# Nanobody design against an Aeromicrobium anti-sigma factor antagonist

Target, the anti-sigma factor antagonist from Aeromicrobium (possibly one domain of it): MTQQLTVGVRHEDPFTVIEVAGEIDIDTAPQLRDVVVEVTDAGADRLVFDLSGVTFVDSIGLGVFVLARKKMLLRQGSVAIVAPTRRVVAIFRISGLDELFRLRPTLAAVFADADPAEPA

Starting nanobody, numbered sequentially along the chain: QVQLVESGGGLVQPGGSLRLSCAASRSNDNTFMTGWYRQAPGKERESVASHLIFGGANYADSVKGRFTISRDNAKNTVYLQMNSLKPEDTAVYYCTTYDMEELTYSWGQGTQVTVSS

Modelled complex:
Amino acid sequence: MTQQLTVGVRHEDPFTVIEVAGEIDIDTAPQLRDVVVEVTDAGADRLVFDLSGVTFVDSIGLGVFVLARKKMLLRQGSVAIVAPTRRVVAIFRISGLDELFRLRPTLAAVFADADPAEPA
Amino acid sequence: QVQLVESGGGLVQPGGSLRLSCAASRSNDNTFMTGWYRQAPGKERESVASHLIFGGANYADSVKGRFTISRDNAKNTVYLQMNSLKPEDTAVYYCTTYDMEELTYSWGQGTQVTVSS
């Protein structure tokens, strides 16, 4: 049975915002992984995952975010997570991954925390 | 594909200990999780212990406090220390790893653990 997942990409220079809605698990992780690879191959180096529409994430689904972080570290970029619900935040915390990611309740909070803009 | 080989199973009396080993054929920088599952006859395979590469270890309630997962990255080996074994721990134990880029599990062939007097 195929779970529903919607993944969109929006550019908010210098950020690449990956908007995710639905359930993230072993059946849907390939869709999200493919987007991460596509944006990284296109040169994105400041990723923001907007999980506002996410209703479920399992431990397997969390692996895609760790993959994205690994790819961003190799290019001295960053990954931030918009997680407005306690349930999504709790999944990161229970897995011990909350210290690896900047978890913020809103996109605005991510943008306010942003590291210095890329040098011109 | 990473190949996984379990060892250390056998017959042990209740209250005894065993240490399972799982050797990987090579290192994999994309490994997200390593773990141990078990399957008793007529039952579904169940998680026993797992370790996220950047997170902590998790255990099934039935083994918490008795089993410990660990790893030796230099040897590409994952261990399961099983103490205070009970007849209900009798099962085939499987080692697994999960690759976060390929999004696939690798599984070993399994090793039999039998707890019986």

All structures and binding outcomes here are computed predictions, not measurements.

## Candidate 1: G56A

Binder G56, in CDR2, only grazes target S95. With alanine here, computed binding goes up, and this candidate becomes the parent sequence. A56 makes no steady target contact in this model, although binder F32 gains one with target I60. The benefit may be indirect, since alanine restricts a backbone that glycine leaves flexible.

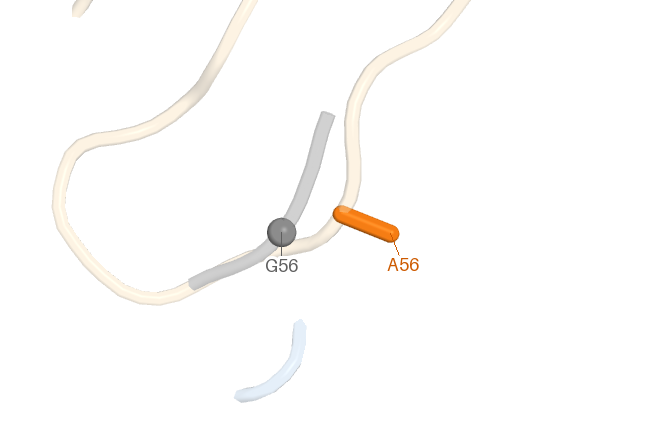
G56A, with the old side chain gray and the new one orange; target residues, blue in these close-ups, are too distant to be drawn here. The close-ups each come from a single predicted structure, whose polar contacts are dashed; the text goes by what most predictions agree on, which may be fewer bonds.

## Candidate 2: E101Q and E102D

In CDR3, binder E101 forms a salt bridge with target K71, packs against L67 and makes a backbone hydrogen bond to R33. Its neighbor E102 just brushes target R33. Predicted binding is weaker with these substitutions, so the parent sequence stays.

Q101 keeps the hydrogen bond and the packing, but its neutral amide cannot form the salt bridge. D102 remains marginal. The lost charge pair is the likeliest cause, though the two changes are not separated.

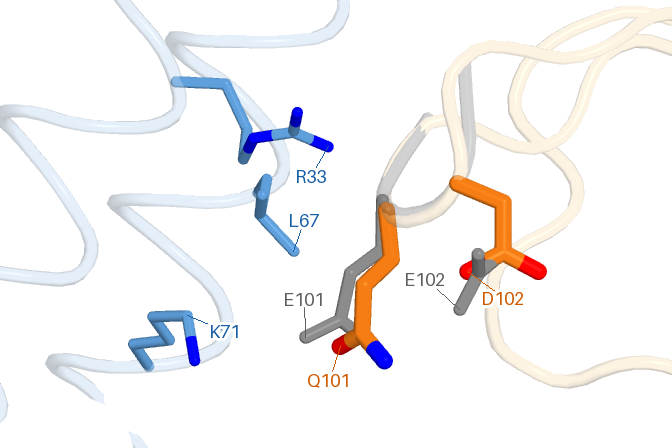
E101Q and E102D, with target R33, L67 and K71.

## Candidate 3: N58E

Binder N58, in CDR2, has no lasting contact with the target. Predicted affinity is about the same with glutamate, and the substitution is not kept. E58 also stays clear of the target, so its charge presumably finds nothing to attract or repel.

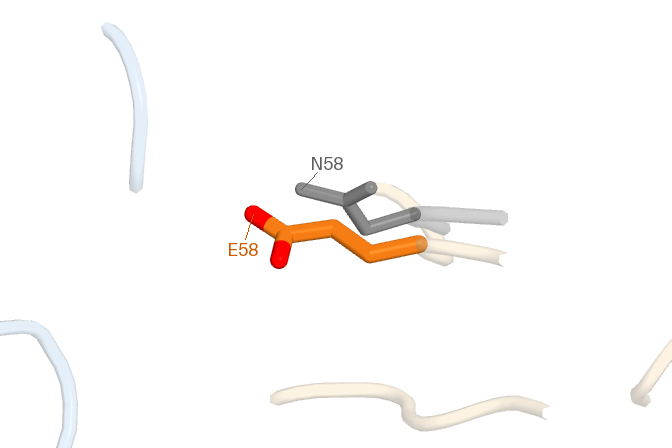
N58E, with no target residue near enough to be drawn.

## Candidate 4: L103V

Binder L103, in CDR3, rests on A29, P30 and R33 of a target helix. The modelled interface improves with valine, giving a new parent sequence.

V103 touches the same residues, while binder M33 now reaches target I60. A shorter hydrophobic side chain may suit the small, nonpolar surface of target A29 and P30 and let the nanobody settle closer.

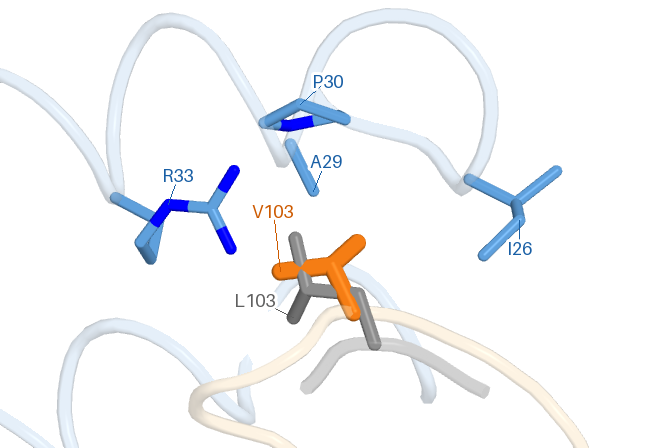
L103V, with target I26, A29, P30 and R33.

## Candidate 5: V103K

Lysine now replaces binder V103 on the patch formed by target A29, P30 and R33. The predicted effect is strongly negative, and valine stays. No reliable binding pose emerges, so new contacts cannot be read. A long, positively charged side chain is plausibly a poor match for a nonpolar patch bordered by arginine.

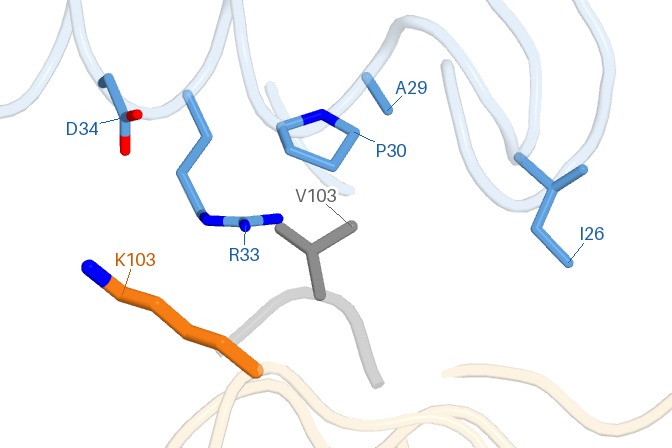
V103K, with target I26, A29, P30, R33 and D34.

## Candidate 6: F32Y and A57T

Binder F32, in CDR1, lies against I60, L62, G63 and V66 on another target helix. Binder A57, in CDR2, makes no steady contact. Predicted affinity is higher, and both substitutions enter the parent sequence.

Y32 hydrogen-bonds to the backbone of target S59 and packs against S59, I60, G63 and V66, giving up L62. Binder I53 also gains contact with target V66, while T57 stays out of the interface. Tyrosine probably helps by adding a polar anchor to a ring that already lies well over the glycine, but a contribution from T57 cannot be excluded.

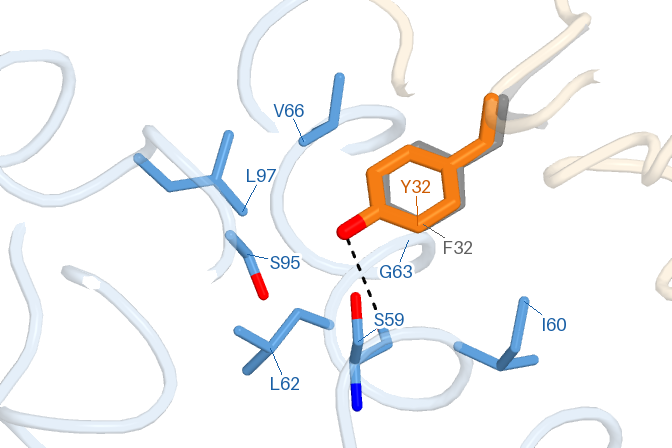
F32Y, with target S59, I60, L62, G63, V66, S95 and L97.

## Candidate 7: Y98N

Binder Y98, in CDR3, packs against target I26 and I60. With asparagine in its place, computed binding goes down sharply, and the candidate is dropped. The complex cannot be modelled with confidence. The broad aromatic ring likely covers the two isoleucines in a way that a smaller side chain cannot.

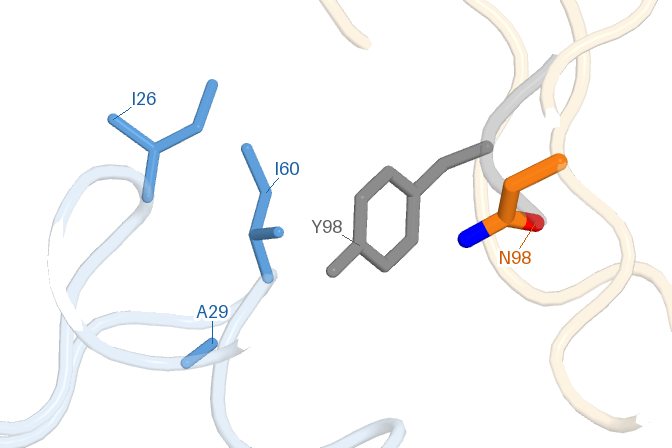
Y98N, with target I26, A29 and I60.

## Candidate 8: M100W

Binder M100, in CDR3, lies across target G63, V66 and L67. Tryptophan makes predicted binding much weaker, so methionine is retained. There is no dependable pose to inspect. Both residues are hydrophobic, which suggests a problem of shape: methionine can bend along the helix, whereas the bulky, rigid indole may not fit.

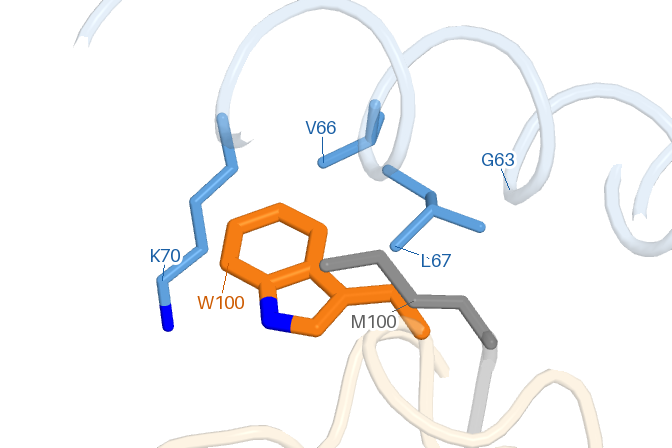
M100W, with target G63, V66, L67 and K70.

## Candidate 9: Y32W

Binder Y32 hydrogen-bonds to the target S59 backbone and packs against S59, I60, G63 and V66. The modelled interface deteriorates with tryptophan, leaving the parent sequence unchanged.

W32 keeps the hydrogen bond and reaches target L62 and L97, but no longer packs against S59. Elsewhere, binder D29 gains a backbone hydrogen bond to target K70, and binder I53 loses target V66. The larger ring may push neighboring loops out of place, so touching more residues need not mean a better fit.

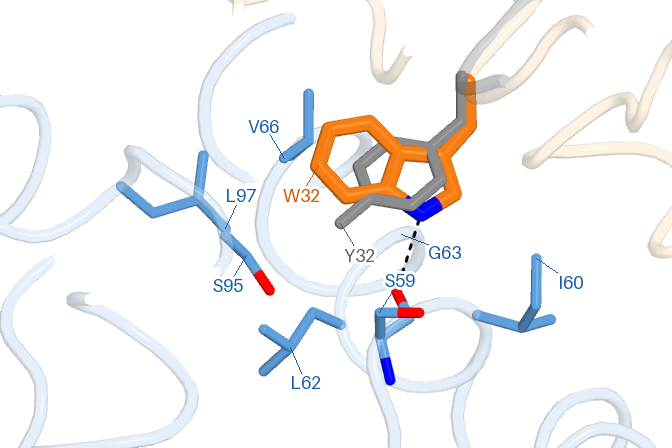
Y32W, with target S59, I60, L62, G63, V66, S95 and L97.

## Candidate 10: Y32Q

Glutamine is next at binder position 32, where tyrosine spans the target helix from S59 to V66. Predicted affinity is far lower, and the substitution is discarded. The model finds no convincing pose. Glutamine can donate a hydrogen bond, but it lacks the flat ring that appears necessary on this largely nonpolar surface.

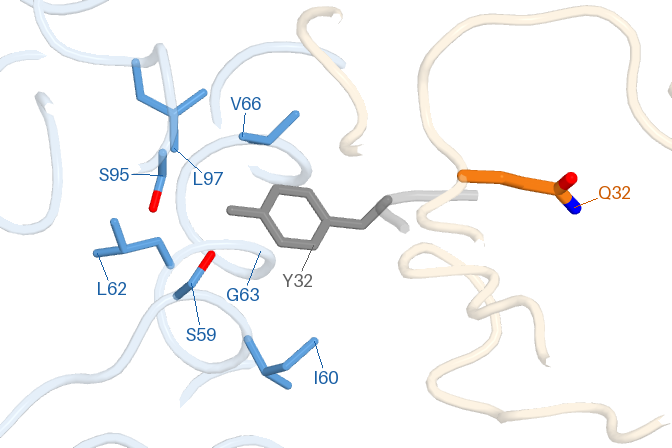
Y32Q laid onto the parent sequence's pose, with target S59, I60, L62, G63, V66, S95 and L97.

## Candidate 11: M100S and Y105M

Both positions are in CDR3, where binder M100 contacts target G63, V66 and L67, and binder Y105 contacts target I26. Together, the substitutions have a large negative predicted effect, and neither is kept.

S100 touches only target G63, whereas M105 still reaches I26. Binder E102 gains a backbone hydrogen bond to target R33, and binder I53 loses target V66. Serine probably leaves the hydrophobic helix face uncovered, although removing the ring at 105 may also matter.

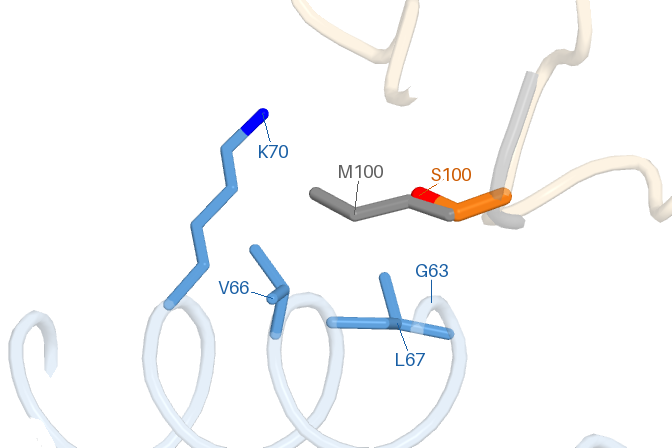
M100S, with target G63, V66, L67 and K70.

## Candidate 12: Y32E

This candidate puts glutamate in place of binder Y32, which packs along the target helix and hydrogen-bonds to the S59 backbone. Computed binding goes down steeply, so tyrosine stays. As with glutamine, no trustworthy pose is found. The missing ring may explain both results, and burying a charge here would add a further cost.

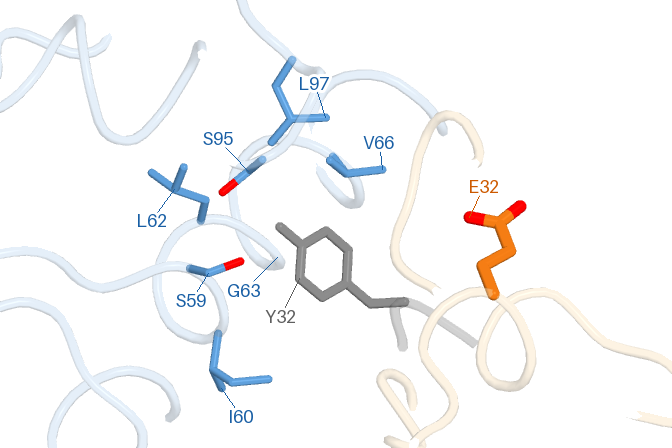
Y32E laid onto the parent sequence's pose, with target S59, I60, L62, G63, V66, S95 and L97.

## Candidate 13: Y98L

Leucine replaces binder Y98 against target I26 and I60. The modelled interface deteriorates greatly, and the parent sequence stands.

L98 still touches both isoleucines, but its surroundings shift. Binder M100 trades target V66 and L67 for V64, binder I53 loses target V66, and binder E102 gains a backbone hydrogen bond to target R33. Hydrophobicity alone seems insufficient at 98, where the tyrosine ring may also hold CDR3 in position.

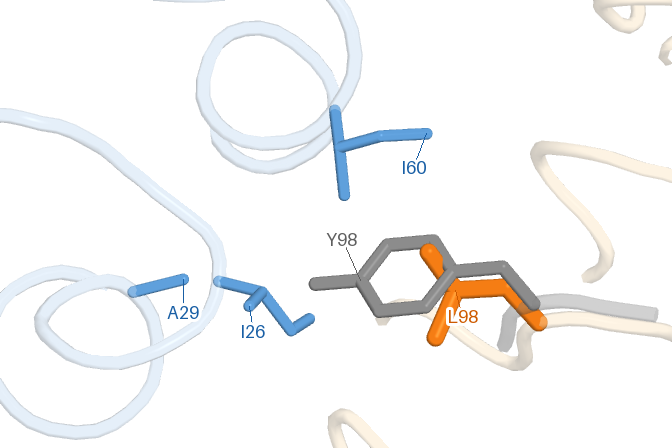
Y98L, with target I26, A29 and I60.

## Candidate 14: D29P

Binder D29, in CDR1, makes only glancing contact with target K70. Predicted binding is weaker with proline, which is not carried forward. P29 is just as peripheral, and binder Y32 stops packing against target S59. Proline may distort the loop or remove a loose attraction to the lysine, but the contacts do not settle the cause.

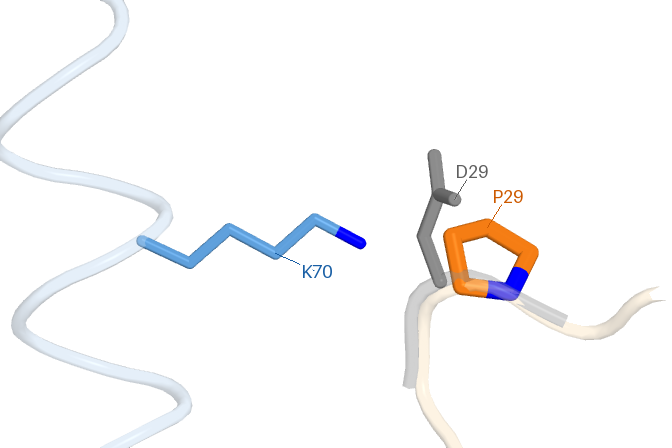
D29P, with target K70.

## Candidate 15: L52R and Y98A

Binder L52, in CDR2, sits against target S95, while binder Y98 covers target I26 and I60. Predicted affinity is much lower for this pair, and both are rejected.

R52 still contacts target S95, but A98 barely reaches I60. Binder V103 and Y105 now contact that isoleucine. Meanwhile, binder Y32 loses its hydrogen bond to target S59, binder M33 loses target I60, and binder I53 loses target V66. Given the other results at 98, losing the ring could account for this outcome, so the effect of arginine remains unknown.

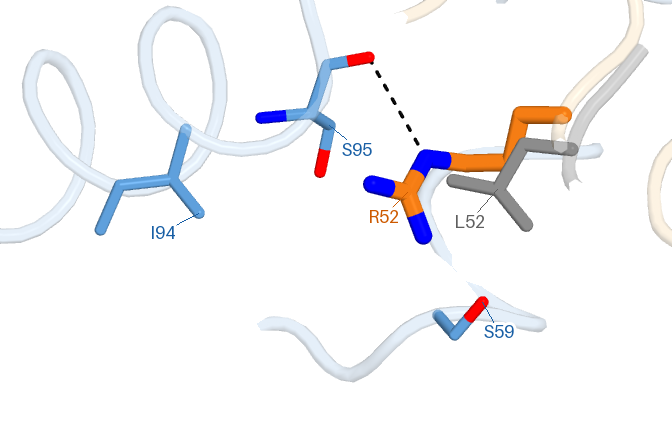
L52R, with target S59, I94 and S95.

## Candidate 16: Y32F and L52K

Binder Y32 supplies ring packing and the hydrogen bond to target S59, and binder L52 contacts target S95. The predicted effect of replacing both is strongly negative, so the parent sequence is kept.

No pose is reliable enough to interpret. Phenylalanine cannot make the hydrogen bond, yet earlier parent sequences accommodate it. That casts suspicion on the charged K52, although lysine is never tested alone.

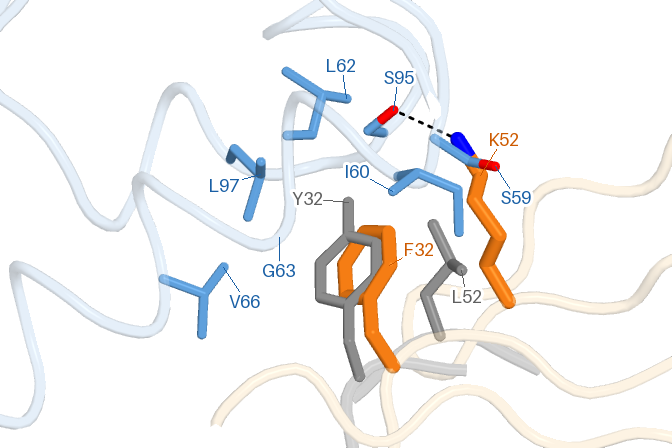
Y32F and L52K, with target S59, I60, L62, G63, V66, S95 and L97.

## What the predictions favor

The best design is candidate 6, which carries F32Y, G56A, A57T and L103V. Its predicted binding is far stronger than that of the starting nanobody, and its interface is modelled with confidence.

Final sequence: QVQLVESGGGLVQPGGSLRLSCAASRSNDNTYMTGWYRQAPGKERESVASHLIFGATNYADSVKGRFTISRDNAKNTVYLQMNSLKPEDTAVYYCTTYDMEEVTYSWGQGTQVTVSS

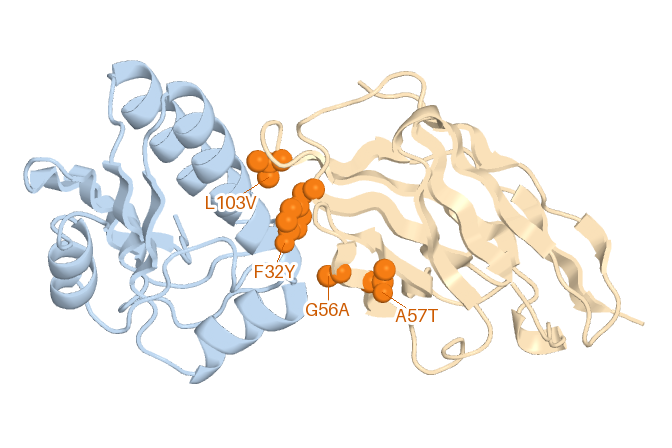
The final complex, with the target pale blue, the binder pale orange and the side chains that differ from the start as orange spheres.

The predictions favor closely fitted hydrophobic coverage of the target helix from S59 to L67. Three binder positions appear central: tyrosine at 32, combining a ring with a hydrogen bond to the target S59 backbone; tyrosine at 98, over target I26 and I60; and flexible methionine at 100, across target G63, V66 and L67. Compact valine is preferred at binder position 103, against target A29, P30 and R33, and alanine is preferred to glycine at 56, which contacts target S95 in the final model.

Around this core, binder L52 meets target S95, and binder F54 covers target V66, L97 and L100. Binder M33, I53 and Y105 add packing on target I60, V66 and I26, respectively. Binder N30 hydrogen-bonds to target K70, and an acidic residue at binder position 101 appears worth keeping for target K71. None of these positions is tested alone.

The predictions disfavor removing the binder's rings at 32 or 98, tryptophan at 32 or 100, lysine at 103 and proline at 29. Serine at 100 and positive charge at 52 also look risky, though that evidence comes only from paired substitutions.